# Seventeen variants of a minibinder for a cyclic nucleotide-binding protein

The surface this binder covers is mostly helical. Two stretches of helix present leucines and a tyrosine among polar and charged side chains, with loops and a short piece of strand alongside. The target is a cyclic nucleotide-binding protein from Hyphomicrobiales, possibly just one domain of it, and the binder is a helical minibinder of 65 residues.

Target sequence: MLLKSEMDLLKSVPIFSGIEPSRLKLIAYTAEAVAYRPGQAICQRGQMGDAAFVLMEGEADVSIATSAGDYVVATLKRGDVVGEISILCDTPRTATVTARGSVTALRVRKDSFLQLLKQFPEISAQVMRGLAERLSRTNDELARARSAGPGAPGLQN

Starting binder: SLYLVMRDFTPEQQEAFIREAAEEYGPEGAITVIQILRRQIPGDDEIDRQILRVLNRLEREIAAQ

Here is the predicted structure of the unmutated complex.
Amino acid sequence: MLLKSEMDLLKSVPIFSGIEPSRLKLIAYTAEAVAYRPGQAICQRGQMGDAAFVLMEGEADVSIATSAGDYVVATLKRGDVVGEISILCDTPRTATVTARGSVTALRVRKDSFLQLLKQFPEISAQVMRGLAERLSRTNDELARARSAGPGAPGLQN
Amino acid sequence: SLYLVMRDFTPEQQEAFIREAAEEYGPEGAITVIQILRRQIPGDDEIDRQILRVLNRLEREIAAQ
Repeated sequence: MLLKSEMDLLKSVPIFSGIEPSRLKLIAYTAEAVAYRPGQAICQRGQMGDAAFVLMEGEADVSIATSAGDYVVATLKRGDVVGEISILCDTPRTATVTARGSVTALRVRKDSFLQLLKQFPEISAQVMRGLAERLSRTNDELARARSAGPGAPGLQN
Repeated sequence: SLYLVMRDFTPEQQEAFIREAAEEYGPEGAITVIQILRRQIPGDDEIDRQILRVLNRLEREIAAQ
């Protein structure tokens, strides 16, 4: 059944994984399945987004533009999320995401998702926890990179 | 999507779904579900317009409670 499949997918997404099933259904209600053909852009770098995406089937490439052309920096698969920061923040997409083959994704509208966060504080709490955990890991990685220490004089900041 | 499910429902099933949402999430939660669903409906055909009529009626009834 379609809703059951969407629920199982959403449970696998870290920022949604702690949300109880009755409330997770509300997130599923905001979502709609969208199909993408090979090579079709799911997100374009520099554009303002009005939705986030959770990959259901297929794979997608995350790319950045360089002077030498597009460069793939990551591949996304089932359960991976695209653009969750841009639906919570008013920021442009930071990369282009392109369907490698046929892709099905759950599209979560920004306006509907924000309305759910407003109406159901327990959803907000779990999303905030997930973002805080992600930020904490990023800060730890950054701190380790900075404390790796200079290998030679002149690398000191 | 919820919209596609509603297109497969009879009007009675559409109403029952919204009333079940009111039982599970309360009247404000049901109104939130109605508003989310309305955003998904293009309004391009008679089935869309029929769903919108059910939603608009139920929203009024629930808000009047």

Each trial makes substitutions in the parent sequence, meaning the best binder so far, and is compared with it. All structures and changes in binding are computed predictions, unconfirmed by measurement.

Trial 1. E24P and R39P replace two charged residues. E24, in binder helix 2, forms a salt bridge with target K25, while R39, in helix 3, pairs with target D111 and hydrogen-bonds to S112 and Q115. The predicted call: far worse. The variant has no reliable placement on the target. Proline removes both charges and tends to break helices, and either effect could be responsible.

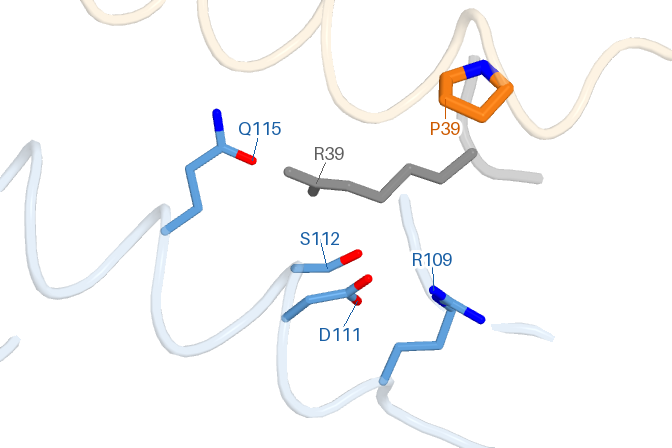
R39P with target R109, D111, S112 and Q115; in close-ups the old side chain is gray, the new one orange and the target residues blue. These views use one predicted model apiece and draw its polar contacts as dashes; only those that persist from model to model count as bonds in the text.

Trial 2. F17I changes a helix 2 ring that rests against target Y29, and E28V changes a helix 3 residue that grazes target Q119. With this pair, the modelled association seems to deteriorate sharply, leaving no dependable complex. Losing the contact between aromatic rings is a plausible cause, though E28V may share the blame.

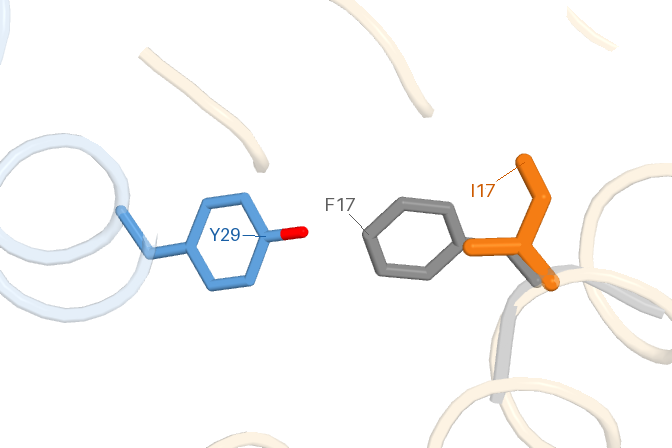
F17I with target Y29, the variant overlaid on the parent's pose.

Trial 3. Y25I and I36K come together. Binder Y25, in helix 2, hydrogen-bonds to the backbone of target S22 and lies against S22, R23, L26 and F120. Binder I36, in helix 3, touches target T30, S112 and L116. In the prediction, this variant seems to bind far less strongly than the parent sequence. Its position is uncertain, but isoleucine lacks tyrosine's hydroxyl, and lysine probably brings charge into a partly nonpolar site.

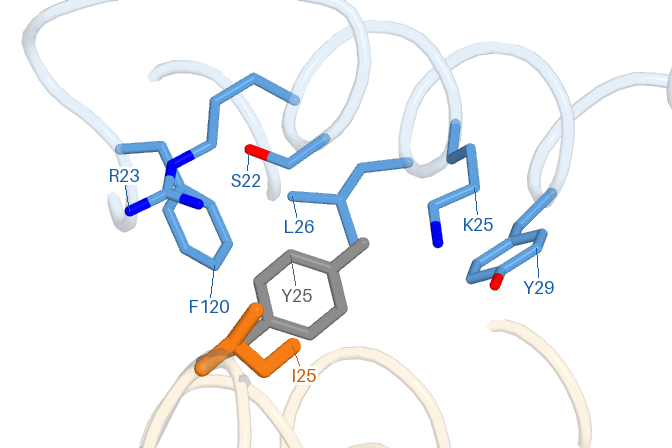
Y25I on the parent's pose, with target S22, R23, K25, L26, Y29 and F120.

Trial 4. E24R reverses the charge facing target K25, and R39K shortens the side chain paired with target D111. After these substitutions, the predicted affinity is much lower, and no clear binding mode emerges. Repulsion from K25 could contribute, as could lysine's smaller capacity for hydrogen bonding.

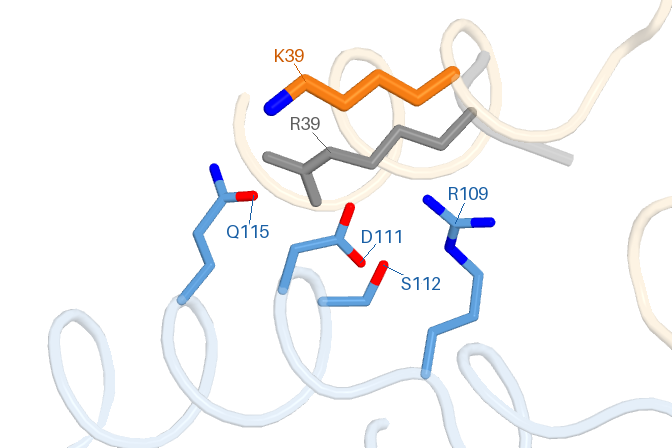
R39K on the parent's pose, with target R109, D111, S112 and Q115.

Trial 5. Let's talk about L2V and V5Y, both in helix 1. Binder L2 leans on target Y29, while V5 has no consistent partner. The pair is predicted to help binding. Binder V2 keeps target Y29 and adds L3, Y5 reaches the target's own L2, and binder I36 now touches target Y29 too. Broader nonpolar coverage probably explains the gain, and both substitutions enter the parent sequence.

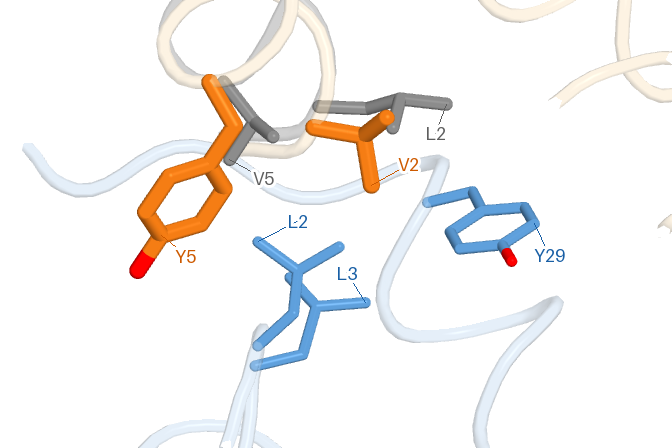
L2V and V5Y with target L2, L3 and Y29.

Trial 6. R39K now comes alone, replacing the arginine that engages target D111, S112 and Q115. For the binder carrying it, the computed association is disfavored relative to the parent sequence. Lysine keeps the D111 salt bridge and Q115 hydrogen bond but loses the S112 bond and the packing against D111, and binder I36 slips off target Y29. Arginine's broad tip apparently offers more than charge. The steeper drop in trial 4 suggests that E24R added harm there, although the parents differ.

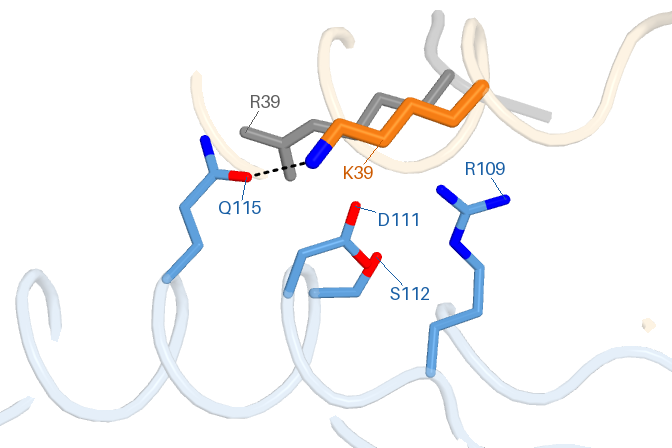
R39K with target R109, D111, S112 and Q115.

Trial 7. E28S shortens the residue brushing target Q119, and I36R replaces the isoleucine nestled among target Y29, T30, S112 and L116. The computed call: much worse. There are no trustworthy contacts to inspect. As with I36K, a long, charged side chain probably fits poorly beside target L116, though neither substitution is tested alone.

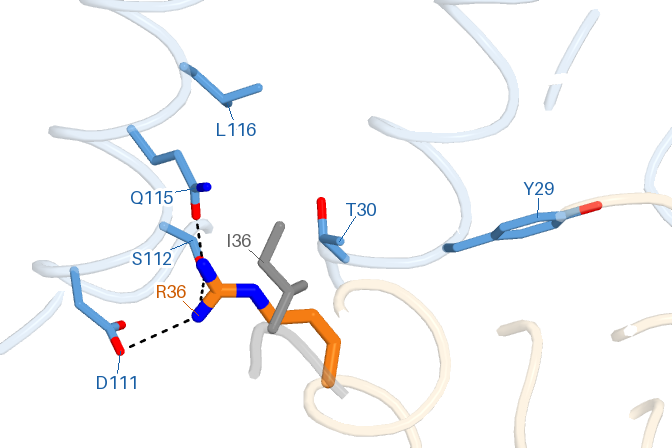
I36R with target Y29, T30, D111, S112, Q115 and L116.

Trial 8. Y25R removes the ring lying against target S22, L26 and F120, and Q40I removes a helix 3 amide that hydrogen-bonds to the backbone of target Y29. With both, the predicted association seems to deteriorate severely, and the binder finds no convincing position. Arginine may be a poor stand-in for the ring, and isoleucine's side chain cannot hydrogen-bond.

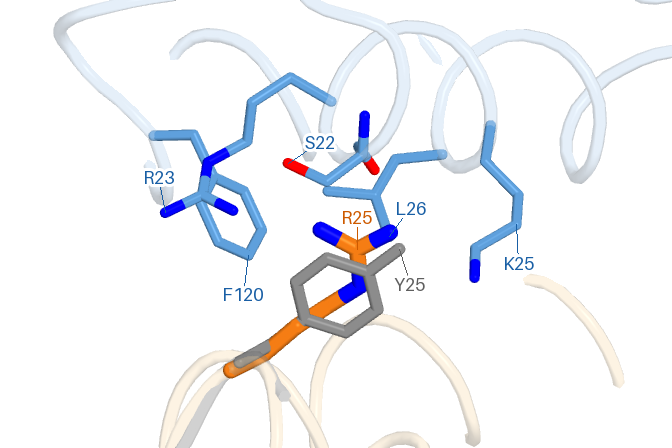
Y25R on the parent's pose, with target S22, R23, K25, L26 and F120.

Trial 9. S1N alters the binder's first residue, which touches target E32, and Y25Q replaces the tyrosine beside target L26 and F120. It seems from the model that this variant binds much less strongly than the parent sequence. Its contacts are unresolved. Glutamine can still hydrogen-bond, so the missing aromatic surface may matter, although S1N could also contribute.

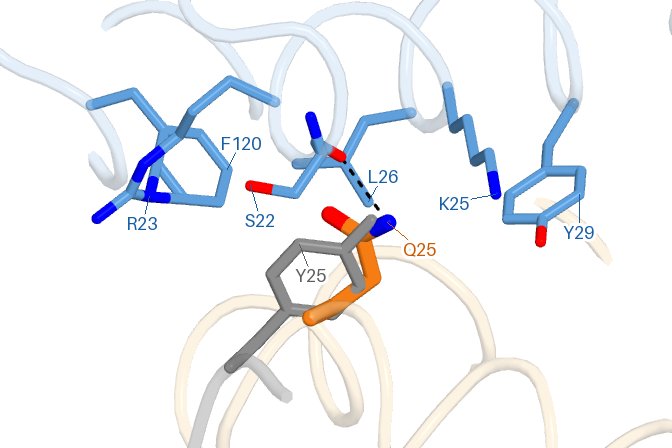
Y25Q with target S22, R23, K25, L26, Y29 and F120.

Trial 10. Q35R replaces a helix 3 glutamine that hydrogen-bonds to target Q115. After this substitution, the expected affinity is far lower, with no well-defined complex. Here a single change is responsible. Arginine may be too long to meet Q115 in the same way, and it puts a positive charge one turn from binder R39.

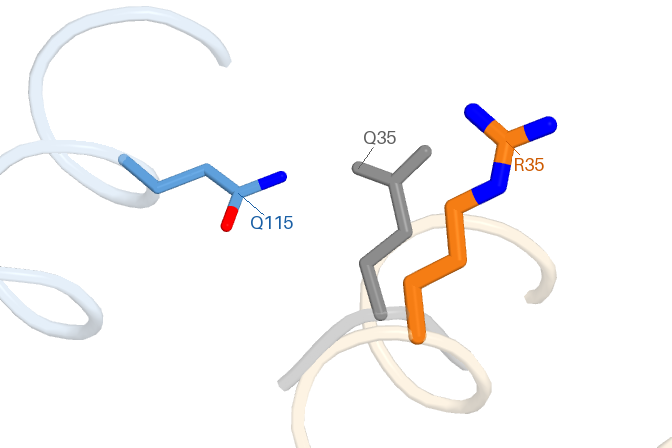
Q35R with target Q115.

Trial 11. Let's talk about S1A and I36V. The first takes a hydroxyl from the residue beside target E32, and the second trims the side chain touching target Y29, T30, S112 and L116. Together they are predicted to hurt binding badly. No credible arrangement remains to show why such small changes cost so much. Valine may underfill the site, but S1A cannot be ruled out.

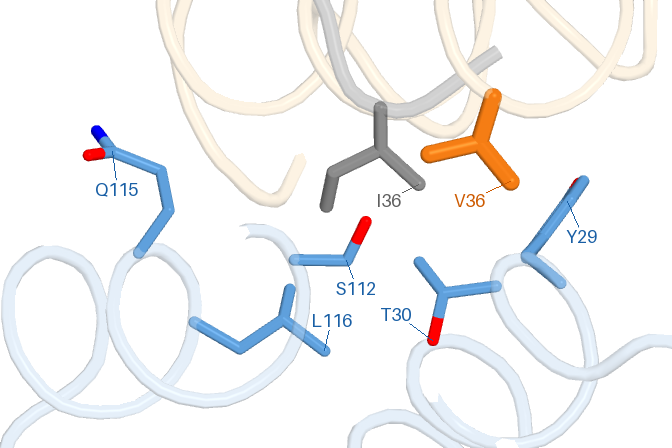
I36V with target Y29, T30, S112, Q115 and L116.

Trial 12. V33L lengthens a helix 3 residue that sits against target Y29. For the binder carrying it, the predicted association is strongly favored over the parent sequence, and V33L is carried forward. Leucine touches the same tyrosine, but binder S1 and V2 gain backbone-to-backbone hydrogen bonds with target A28 and Y29, respectively. Binder I36 trades target Y29 for Q115, and R39 loses its packing and salt bridge with target D111. The larger side chain probably fills the space by Y29 better and reseats the binder.

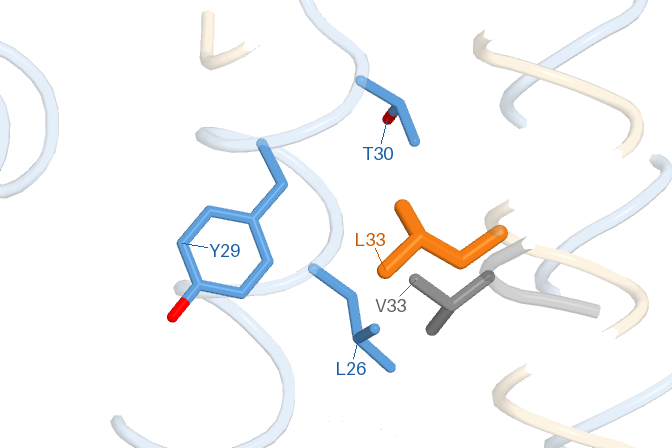
V33L with target L26, Y29 and T30.

Trial 13. E24R replaces a glutamate that now engages both target S22 and K25, and R39W replaces the arginine still hydrogen-bonded to target Q115. The modelled call: far worse. The binder cannot be placed with any certainty. Charge reversal opposite K25 is again a suspect, as is a bulky ring at a polar contact.

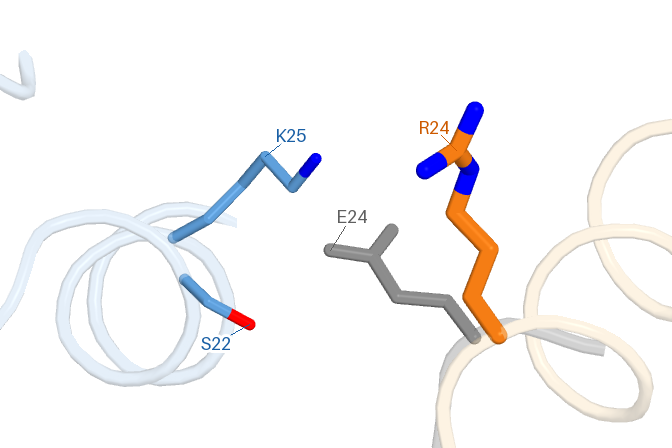
E24R on the parent's pose, with target S22 and K25.

Trial 14. Q35E turns the amide bonded to target Q115 into an acid, and L37V shrinks a helix 3 residue that only skims target Y29. With these two, the computed association seems to deteriorate greatly, giving no reliable structure. Glutamate keeps glutamine's shape but loses its hydrogen-bond donor, which may matter here. Valine could also disturb the binder's own helix.

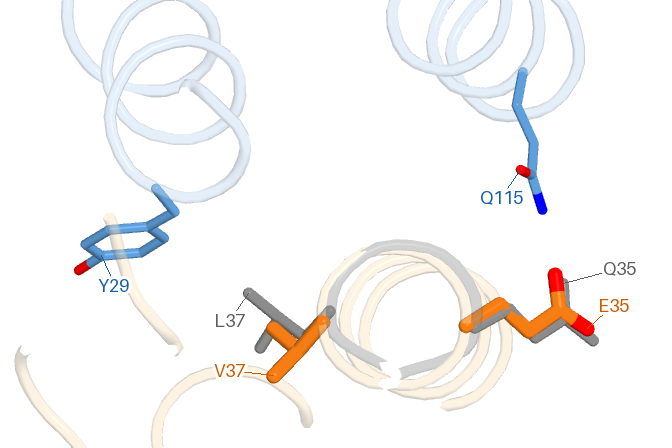
Q35E and L37V on the parent's pose, with target Y29 and Q115.

Trial 15. E28R reverses a charge at the edge of target Q119, and I36M changes the residue against target T30, S112, Q115 and L116. This variant seems, by prediction, to bind far less strongly than the parent sequence, and its docking is uncertain. Methionine is nonpolar, so isoleucine's branched shape may be important, unless E28R accounts for the loss.

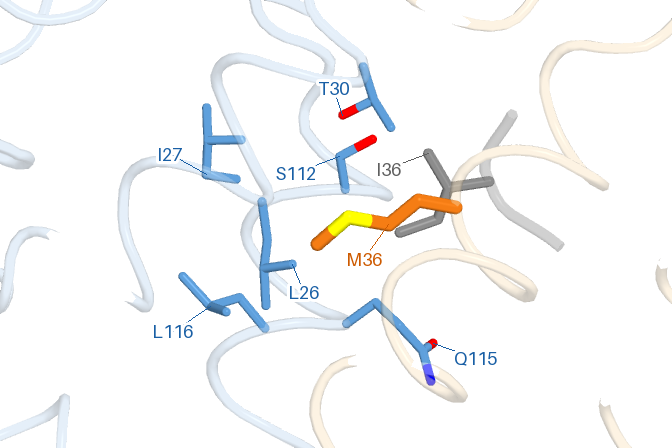
I36M with target L26, I27, T30, S112, Q115 and L116.

Trial 16. S1M enlarges a residue that touches target E32 and bonds through its backbone to target E6 and A28. R39T shortens the side chain reaching target Q115. After both, the computed affinity is much lower, with no settled interface. Threonine is probably too short to reach Q115, and methionine may crowd the binder's N-terminus.

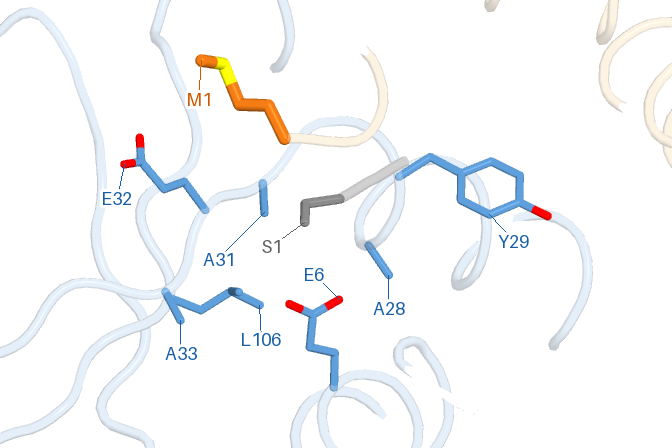
S1M with target E6, A28, Y29, A31, E32, A33 and L106.

Trial 17. Let's talk about F9W and E28Q. Binder F9 lies in a loop with no lasting target contact, and E28 lightly brushes target Q119. The pair is expected to help binding, and both are kept. Binder W9 reaches target L2 and Y5 adds target L3, while S1 gives up its bonds to target E6 and A28. Binder Q28 still only grazes Q119. Better coverage of the two leucines is a likely reason, though removing the charge at position 28 could also help.

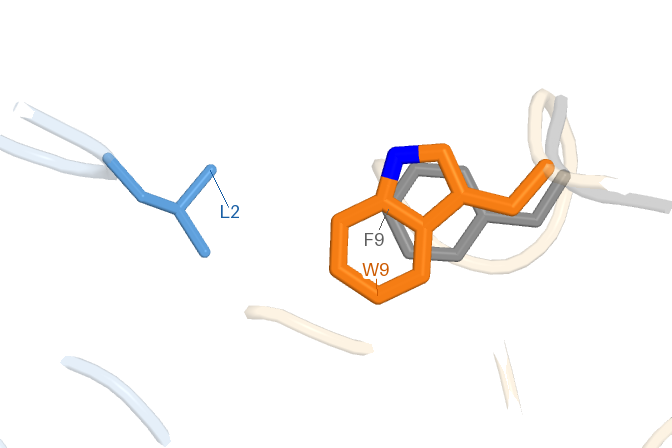
F9W with target L2.

The best design overall is the trial 17 variant, carrying L2V, V5Y, F9W, E28Q and V33L. It is predicted to bind far better than the starting binder, with a confidently modelled interface.

Final binder: SVYLYMRDWTPEQQEAFIREAAEEYGPQGAITLIQILRRQIPGDDEIDRQILRVLNRLEREIAAQ

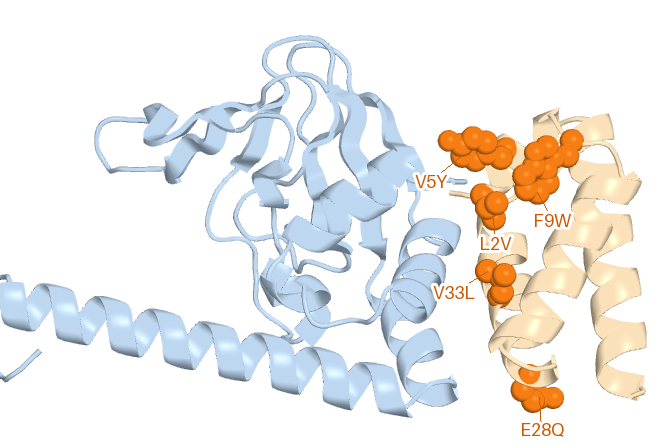
The final complex, with the target pale blue, the binder pale orange and side chains that differ from the start as orange spheres.

So what does this target want? The predictions favor nonpolar packing around target Y29, supplied by binder V2, F17 and L33, with leucine over valine at position 33 the one gain traced to a single substitution. They also favor designs with large aromatics at binder positions 5 and 9, covering target L2 and L3. Binder Y25 lies against target L26 and F120, and binder I36 against target T30 and L116. Every variant replacing either fares far worse, although each also carries a second substitution.

Around this core, the predictions favor glutamate at binder position 24, facing target K25, and glutamine at 35 and arginine at 39, both hydrogen-bonding to target Q115. The best design also keeps S1 and Q40, which bond to the target's backbone. The clearest things to avoid are arginine at 35 and lysine at 39. The paired trials argue, less directly, against positive charge at 24, prolines in the interface helices, losing the rings at 17 and 25, and changing the size, shape or charge at 36.